Interface edits in a minibinder against a DUF551 protein

The target was a DUF551 domain-containing protein from Acinetobacter.

Target sequence: MIDSKNPETIEIHGYSTIHKLCKFAADRDMEGCTFTDIVDRALNEINALKAQLAKLDDRWINVQLEEPPLDETVLICWSDSPDVETEKDYMTVDEDLNHYWANFHEDNPSHWMPLPKPPVKEAEGG

Starting binder sequence: SELKEKLISLIKELIEILKAAIELLKALLEEYGDDGGPLIEKLEPFPFIFADAAEKGISPKEFAEEFIEEFEELVEFLEKMLEELEEEQ

Here is the predicted structure of the unmutated complex.
């Protein structure tokens, strides 16, 4: 809180504010830009990060729209219970050709996604 | 999770900068609000804040009042966004 009755305190806090703003601007190559330009740039960065996060969330596939490959372990989750930890399971088939989840057949997951493959190591020198 | 942490950090940094600027402007308006000359002199060291006022042709006092109103709303918006992101963890 700035004490408005002390002019020296106002100047000290003012220079502290300018320092923070200048560093924020310099990190973005925006020296000399207006304060509103710098805030707009920050909001654009926020929106871009939100969009990137939304694309990661869209990787979940709705089981009712597309079932996973049979007998392949996938990640699963329950959209009505987002606090429940994600699990691994596989969908398989019985004698009557009914598809079911091997472990969670009594609490069917709503979404699935393929397991991420481990990075492929490039050959080192010939 | 790295993207989420980066997003949270950026929102916190922007909130901190906005709150500091709002507090400074409120203090200046309280001290010099009715005396345009002294307010202008105290604001001149902060060119990043007032370049827009000069371009728009509005007084430093009018700009400061509009800045405070607009960016208090923005801080509230950002704080709500931050709360939602932290609750998802």

The structures were computed, so every effect on binding should be read as a prediction rather than a measurement.

The first mutant, L7D/E30G, altered the binder's first helix, where Leu7 lay against target Ile46, Leu49 and Lys50, and Glu30 hydrogen-bonded to target Ser4. The modelled interface deteriorated sharply, and the starting design remained the parent. No reliable binding pose emerged. Placing a carboxylate among nonpolar side chains was probably costly, although glycine also removed a hydrogen-bonding group and may have loosened the helix.

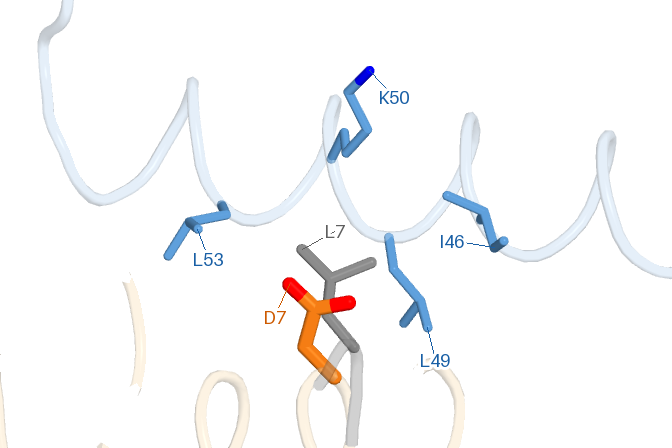
L7D beside target Ile46, Leu49, Lys50 and Leu53, with the old side chain gray, the new one orange and target residues blue. In every panel, a dashed line is a polar contact in that particular model; only those that persist from model to model count as bonds in the text.

In D52N/L78T, the original aspartate hydrogen-bonded to target Thr34 and Thr36, while the leucine only grazed target Leu43 and Ile46. This mutant was expected to be a much weaker binder and was discarded. Neither new residue held a lasting contact. The threonines may favor a charged acceptor over an amide, though Thr78 could also have disturbed the binder's fourth helix.

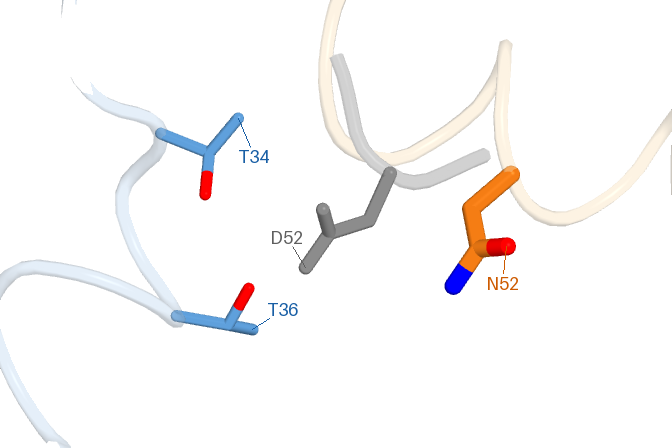
D52N with target Thr34 and Thr36.

L18I/P45G replaced a first-helix leucine resting on target Phe35 and a second-helix proline that brushed target Ile18. The modelled interaction got stronger, and the mutant became the parent. Binder Ile18 reached target Val39 as well as Phe35, and binder Ile17 gained target Leu21, while Gly45 made no persistent contact. The branched isoleucine may have fitted this nonpolar patch better, or removing proline may have let the backbone settle.

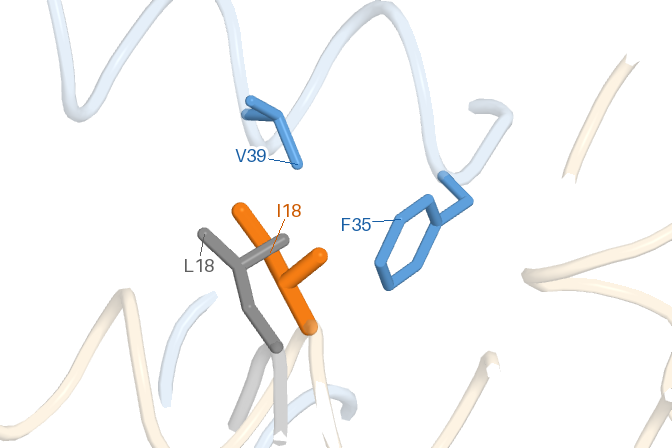
L18I with target Phe35 and Val39.

Next came K4L/A20S/F71N. Binder Lys4 had touched target Leu53, Ala20 target Thr17, and Phe71 target Phe35 and Val39. The modelled interface improved, and all three edits were carried forward. Leu4 retained Leu53 and Asn71 retained Phe35, while Ser20 added hydrogen bonds with target Thr17 and, through a backbone group, His13. A small hydroxyl finding polar partners offered a plausible explanation, but its contribution was not isolated.

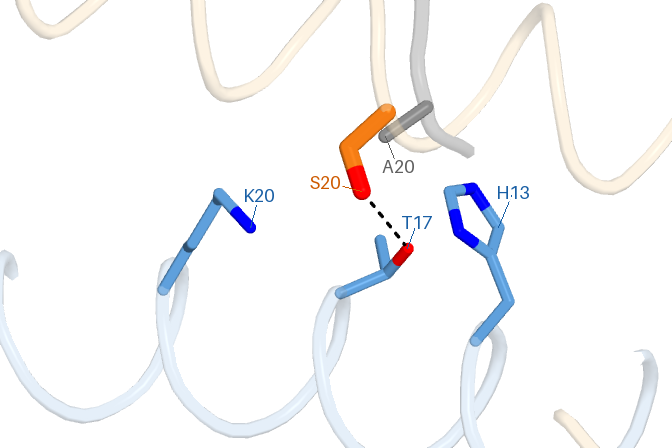
A20S with target His13, Thr17 and Lys20.

F48G/I49V trimmed the binder's third helix. In this parent, Phe48 shared a backbone-to-backbone hydrogen bond with target Phe35, and Ile49 leaned on target Thr17 and Ile18. The modelled interaction was essentially unchanged, and the parent was retained. Gly48 only skimmed target Thr34, and Val49 had no regular partner. The ring may have been dispensable because it did little packing in this particular pose.

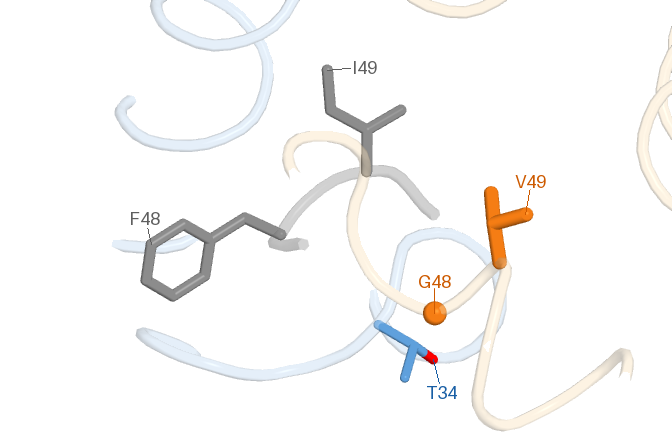
F48G and I49V near target Thr34, with the old binder superimposed on the new pose.

I18T/L24R put polar residues where binder Ile18 had met target Phe35 and Val39, and Leu24 had covered target His13 and Gly14. A far weaker binder was predicted, and both edits were dropped. Thr18 kept only Phe35, Arg24 scarcely reached target Thr17, and binder Ser20 lost its backbone hydrogen bond with His13. The loss of close nonpolar packing at either site was a likely cause.

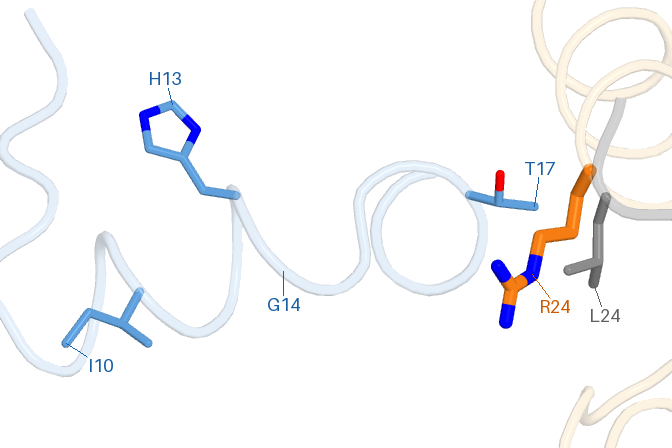
L24R with target Ile10, His13, Gly14 and Thr17.

Before the edits K6Q/L14F, binder Lys6 lay on target Leu49, and Leu14 sat among target Val39, Ala42 and Leu43. Predicted binding stayed about level, so the parent stood. Gln6 drew away from Leu49. Phe14 kept the leucine's partners and added target Ile46, but binder Ile17 and Ile18 both lost target Phe35. The larger ring seemed to trade contacts in one place for contacts in another.

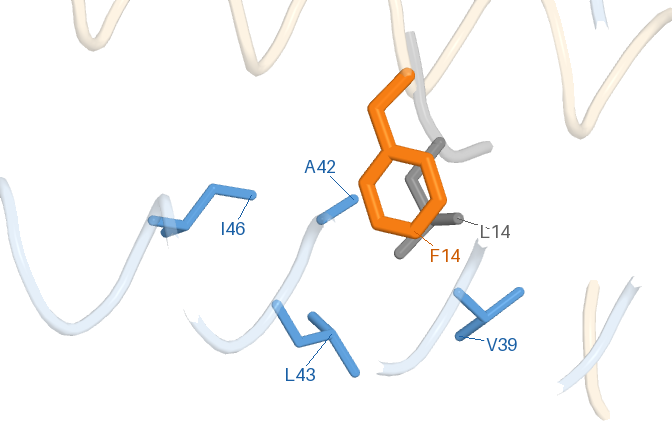
L14F with target Val39, Ala42, Leu43 and Ile46.

L7I/A21Q/E31P spanned the first helix, where Leu7 contacted target Ile46, Leu49 and Lys50, Ala21 target Phe35, and Glu31 target Ile10. The modelled interaction got much weaker, and the mutant was set aside. Ile7 exchanged target Ile46 for Leu53, Gln21 touched target Thr17 and Phe35, and Pro31 lost hold of the target. Proline may have distorted the helix, or glutamine may have crowded a site suited to alanine.

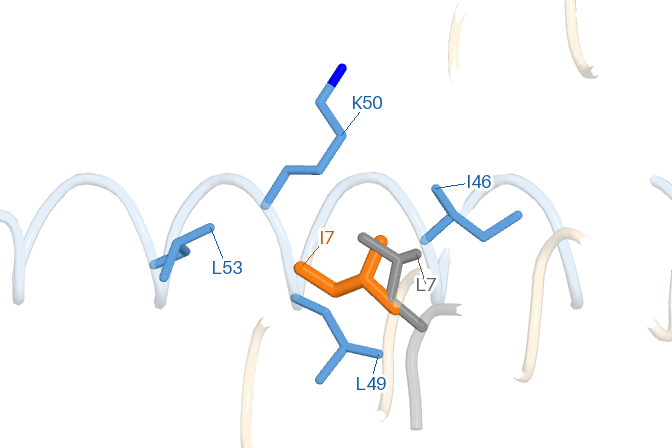
L7I with target Ile46, Leu49, Lys50 and Leu53.

Both binder residues replaced in L28K/E31M had rested on target Ile10. The modelled interface fared about the same, and neither edit was adopted. Lys28 still met Ile10, presumably through its hydrocarbon stem, and Met31 spread across target Lys5, Asn6, Pro7 and Ile10. Those gains may have been offset as binder Leu14 parted from target Val39 and Leu43.

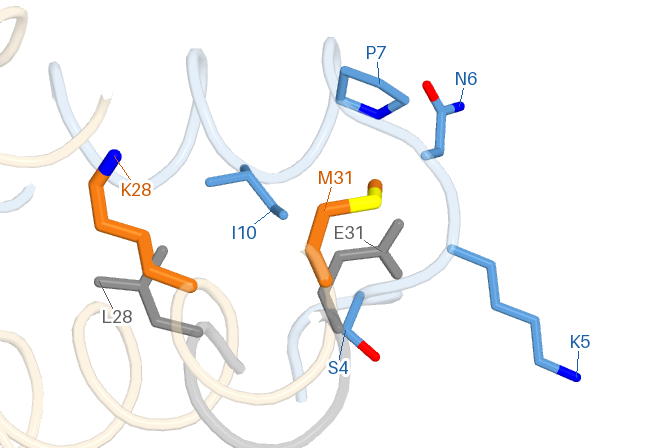
L28K and E31M with target Ser4, Lys5, Asn6, Pro7 and Ile10.

S1I/F67V changed the binder's terminal serine, marginally in touch with target Leu53, and a fourth-helix phenylalanine set against target Phe35. The modelled interface deteriorated greatly, leaving the parent in place. Neither Ile1 nor Val67 engaged the target consistently. Valine was probably too short to replace the contact between aromatic rings, and it may also have left a gap within the binder.

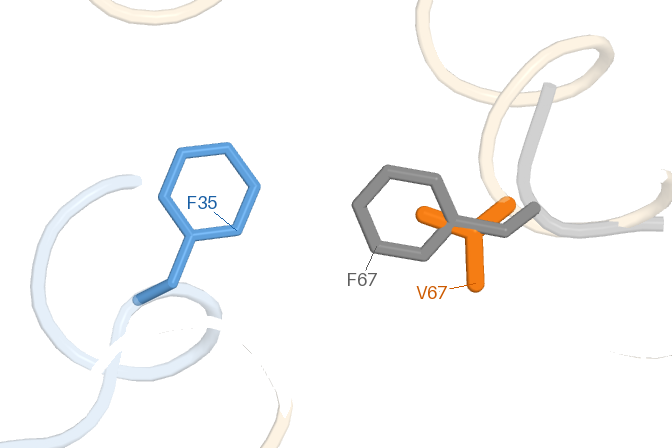
F67V with target Phe35.

L3F/L7F/E23F introduced rings along the first helix. Leu3 had touched target Gln52 and Leu53, Leu7 target Ile46, Leu49 and Lys50, and Glu23, faintly, target His13. The mutant was expected to be a weaker binder and was not kept. Phe3 added Leu49, Phe7 added Leu53 and Phe23 settled on His13, but binder Lys6 lost Leu49 and Met81 lost Lys50. The extra bulk may have displaced neighbors that already fitted.

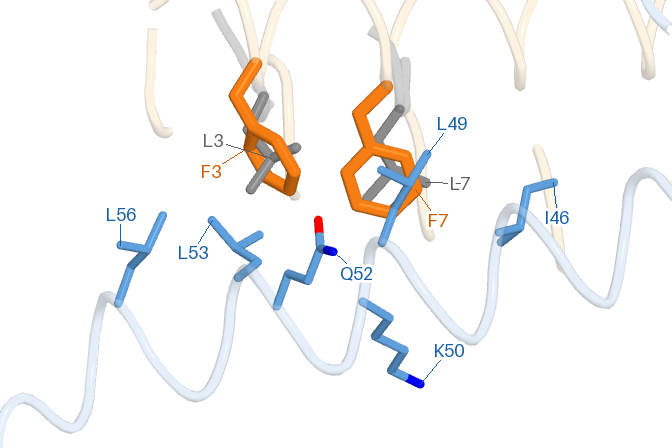
L3F and L7F with target Ile46, Leu49, Lys50, Gln52, Leu53 and Leu56.

L10Q/E31A removed a leucine nestled against target Phe24, Glu45 and Ile46, and a glutamate lying on target Ile10. The modelled interaction got stronger, making this mutant the new parent. Gln10 hydrogen-bonded to Glu45, Ala31 met target Ser4, and binder Ser20 gained a further hydrogen bond to target His13. An amide plausibly suited the acidic neighbor better than leucine had, although helix-favoring alanine could equally have contributed.

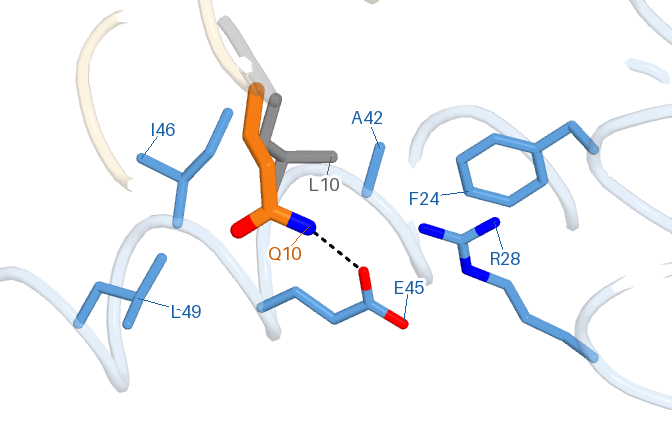
L10Q with target Phe24, Arg28, Ala42, Glu45, Ile46 and Leu49.

L14A/Y32F/F48A followed. Binder Leu14 contacted target Val39, Ala42 and Leu43, and Tyr32 grazed target Pro7 and Ile10. Phe48 was by now surrounded by target Ile18, Leu21, Cys22, Cys33, Phe35 and Ile38. The modelled interface deteriorated, and the edits were rejected. Ala14 made only glancing contacts, Phe32 made none that lasted, and Ala48 touched target Thr34 and Phe35. The pose shifted, and binder Ser20 lost its hydrogen bonds. Removing the Phe48 ring had been tolerated earlier, so the cost may have come from its now fuller packing or from shortening Leu14.

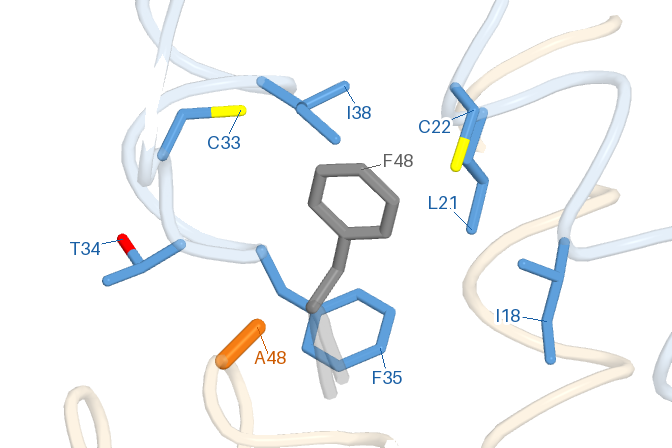
F48A with target Ile18, Leu21, Cys22, Cys33, Thr34, Phe35 and Ile38.

A31L/F48I/I49T altered binder Phe48 in that same pocket, along with Ala31 on target Ser4 and Ile49 on target Phe35. The result was expected to be a far weaker binder, and the parent stayed. Leu31 reached target Pro7 and Ile10. Ile48 held only target Leu21 and Phe35, without the backbone hydrogen bond, and Thr49 just brushed target Thr34. Adjacent beta-branched residues may have fitted poorly here, but the contacts did not explain why the loss exceeded that of the mutant carrying Ala48.

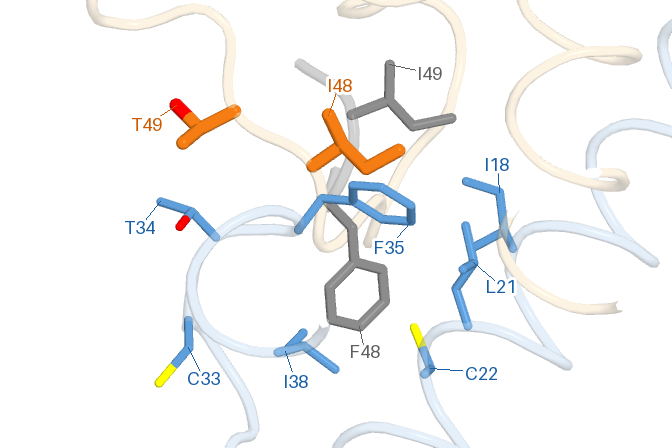
F48I and I49T with target Ile18, Leu21, Cys22, Cys33, Thr34, Phe35 and Ile38.

In I49V/A51M, the outgoing isoleucine touched target Phe35 and the alanine target Thr34. The modelled interaction got weaker, so neither edit was retained. Both new residues lacked stable target contacts, binder Asp52 lost its hydrogen bond to Thr34, and Phe48 lost target Cys33 and Ile38. Since I49V had appeared in a neutral mutant, methionine's bulk was the likelier cause, though the parent had changed in between.

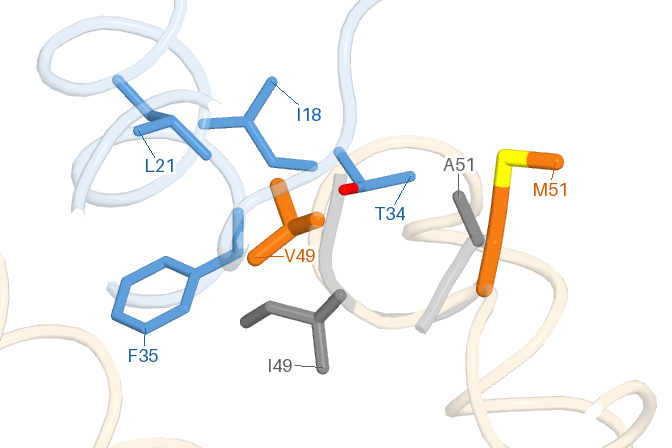
I49V and A51M with target Ile18, Leu21, Thr34 and Phe35.

A27S/A51G exchanged two binder alanines, Ala27 against target Ile2 and Ile10, and Ala51 against target Thr34. Weaker binding was predicted, and the parent was kept. Ser27 only skirted target Ser4 and Ile10, while Gly51 had no dependable contact. Each methyl group had probably supplied both a snug nonpolar fit and support for its helix.

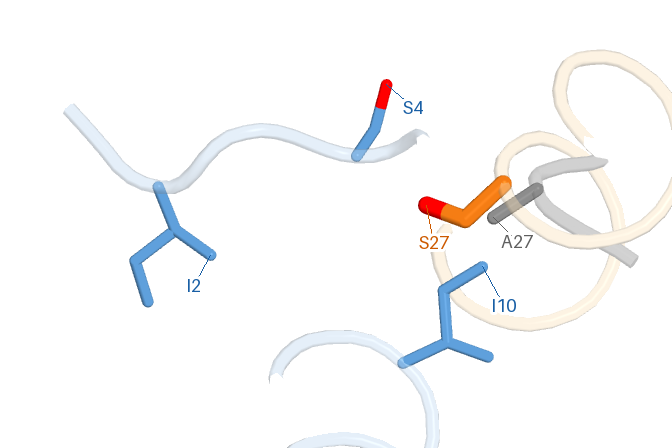
A27S with target Ile2, Ser4 and Ile10.

The best design overall was therefore the parent established by L10Q/E31A. It carried K4L/L10Q/L18I/A20S/E31A/P45G/F71N, had a confidently modelled interface, and was expected to be a much stronger binder than the starting design.

Final binder sequence: SELLEKLISQIKELIEIIKSAIELLKALLEAYGDDGGPLIEKLEGFPFIFADAAEKGISPKEFAEEFIEENEELVEFLEKMLEELEEEQ

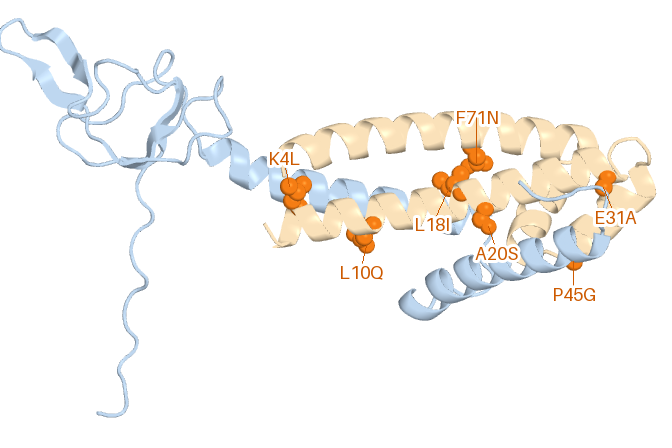
The final complex, with the target pale blue, the binder pale orange and side chains that differ from the start as orange spheres.

The predictions favored a long first helix presenting mostly aliphatic side chains: Leu7 against target Ile46, Leu49 and Lys50, Leu14 and Ile18 around target Val39, Leu24 over target His13 and Gly14, and a small Ala27 beside target Ile2 and Ile10. Polar binder residues suited sites with hydrogen-bond partners, namely Gln10 at target Glu45, Ser20 at target His13 and Thr17, and Asp52 at target Thr34 and Thr36. Around target Phe35, the best model used aromatic Phe48 and Phe67, supported by Ile49 and a compact Ala51.

The predictions disfavored mutants that put charge at binder position 7 or 24, neutralized Asp52, shortened Leu14 or Phe67, replaced a well-enclosed Phe48, resized Ala51, or added proline or several rings to the first helix. Because every mutant combined edits, these preferences remained inferences, but together they pointed to matched shape and polarity as better guides than added bulk.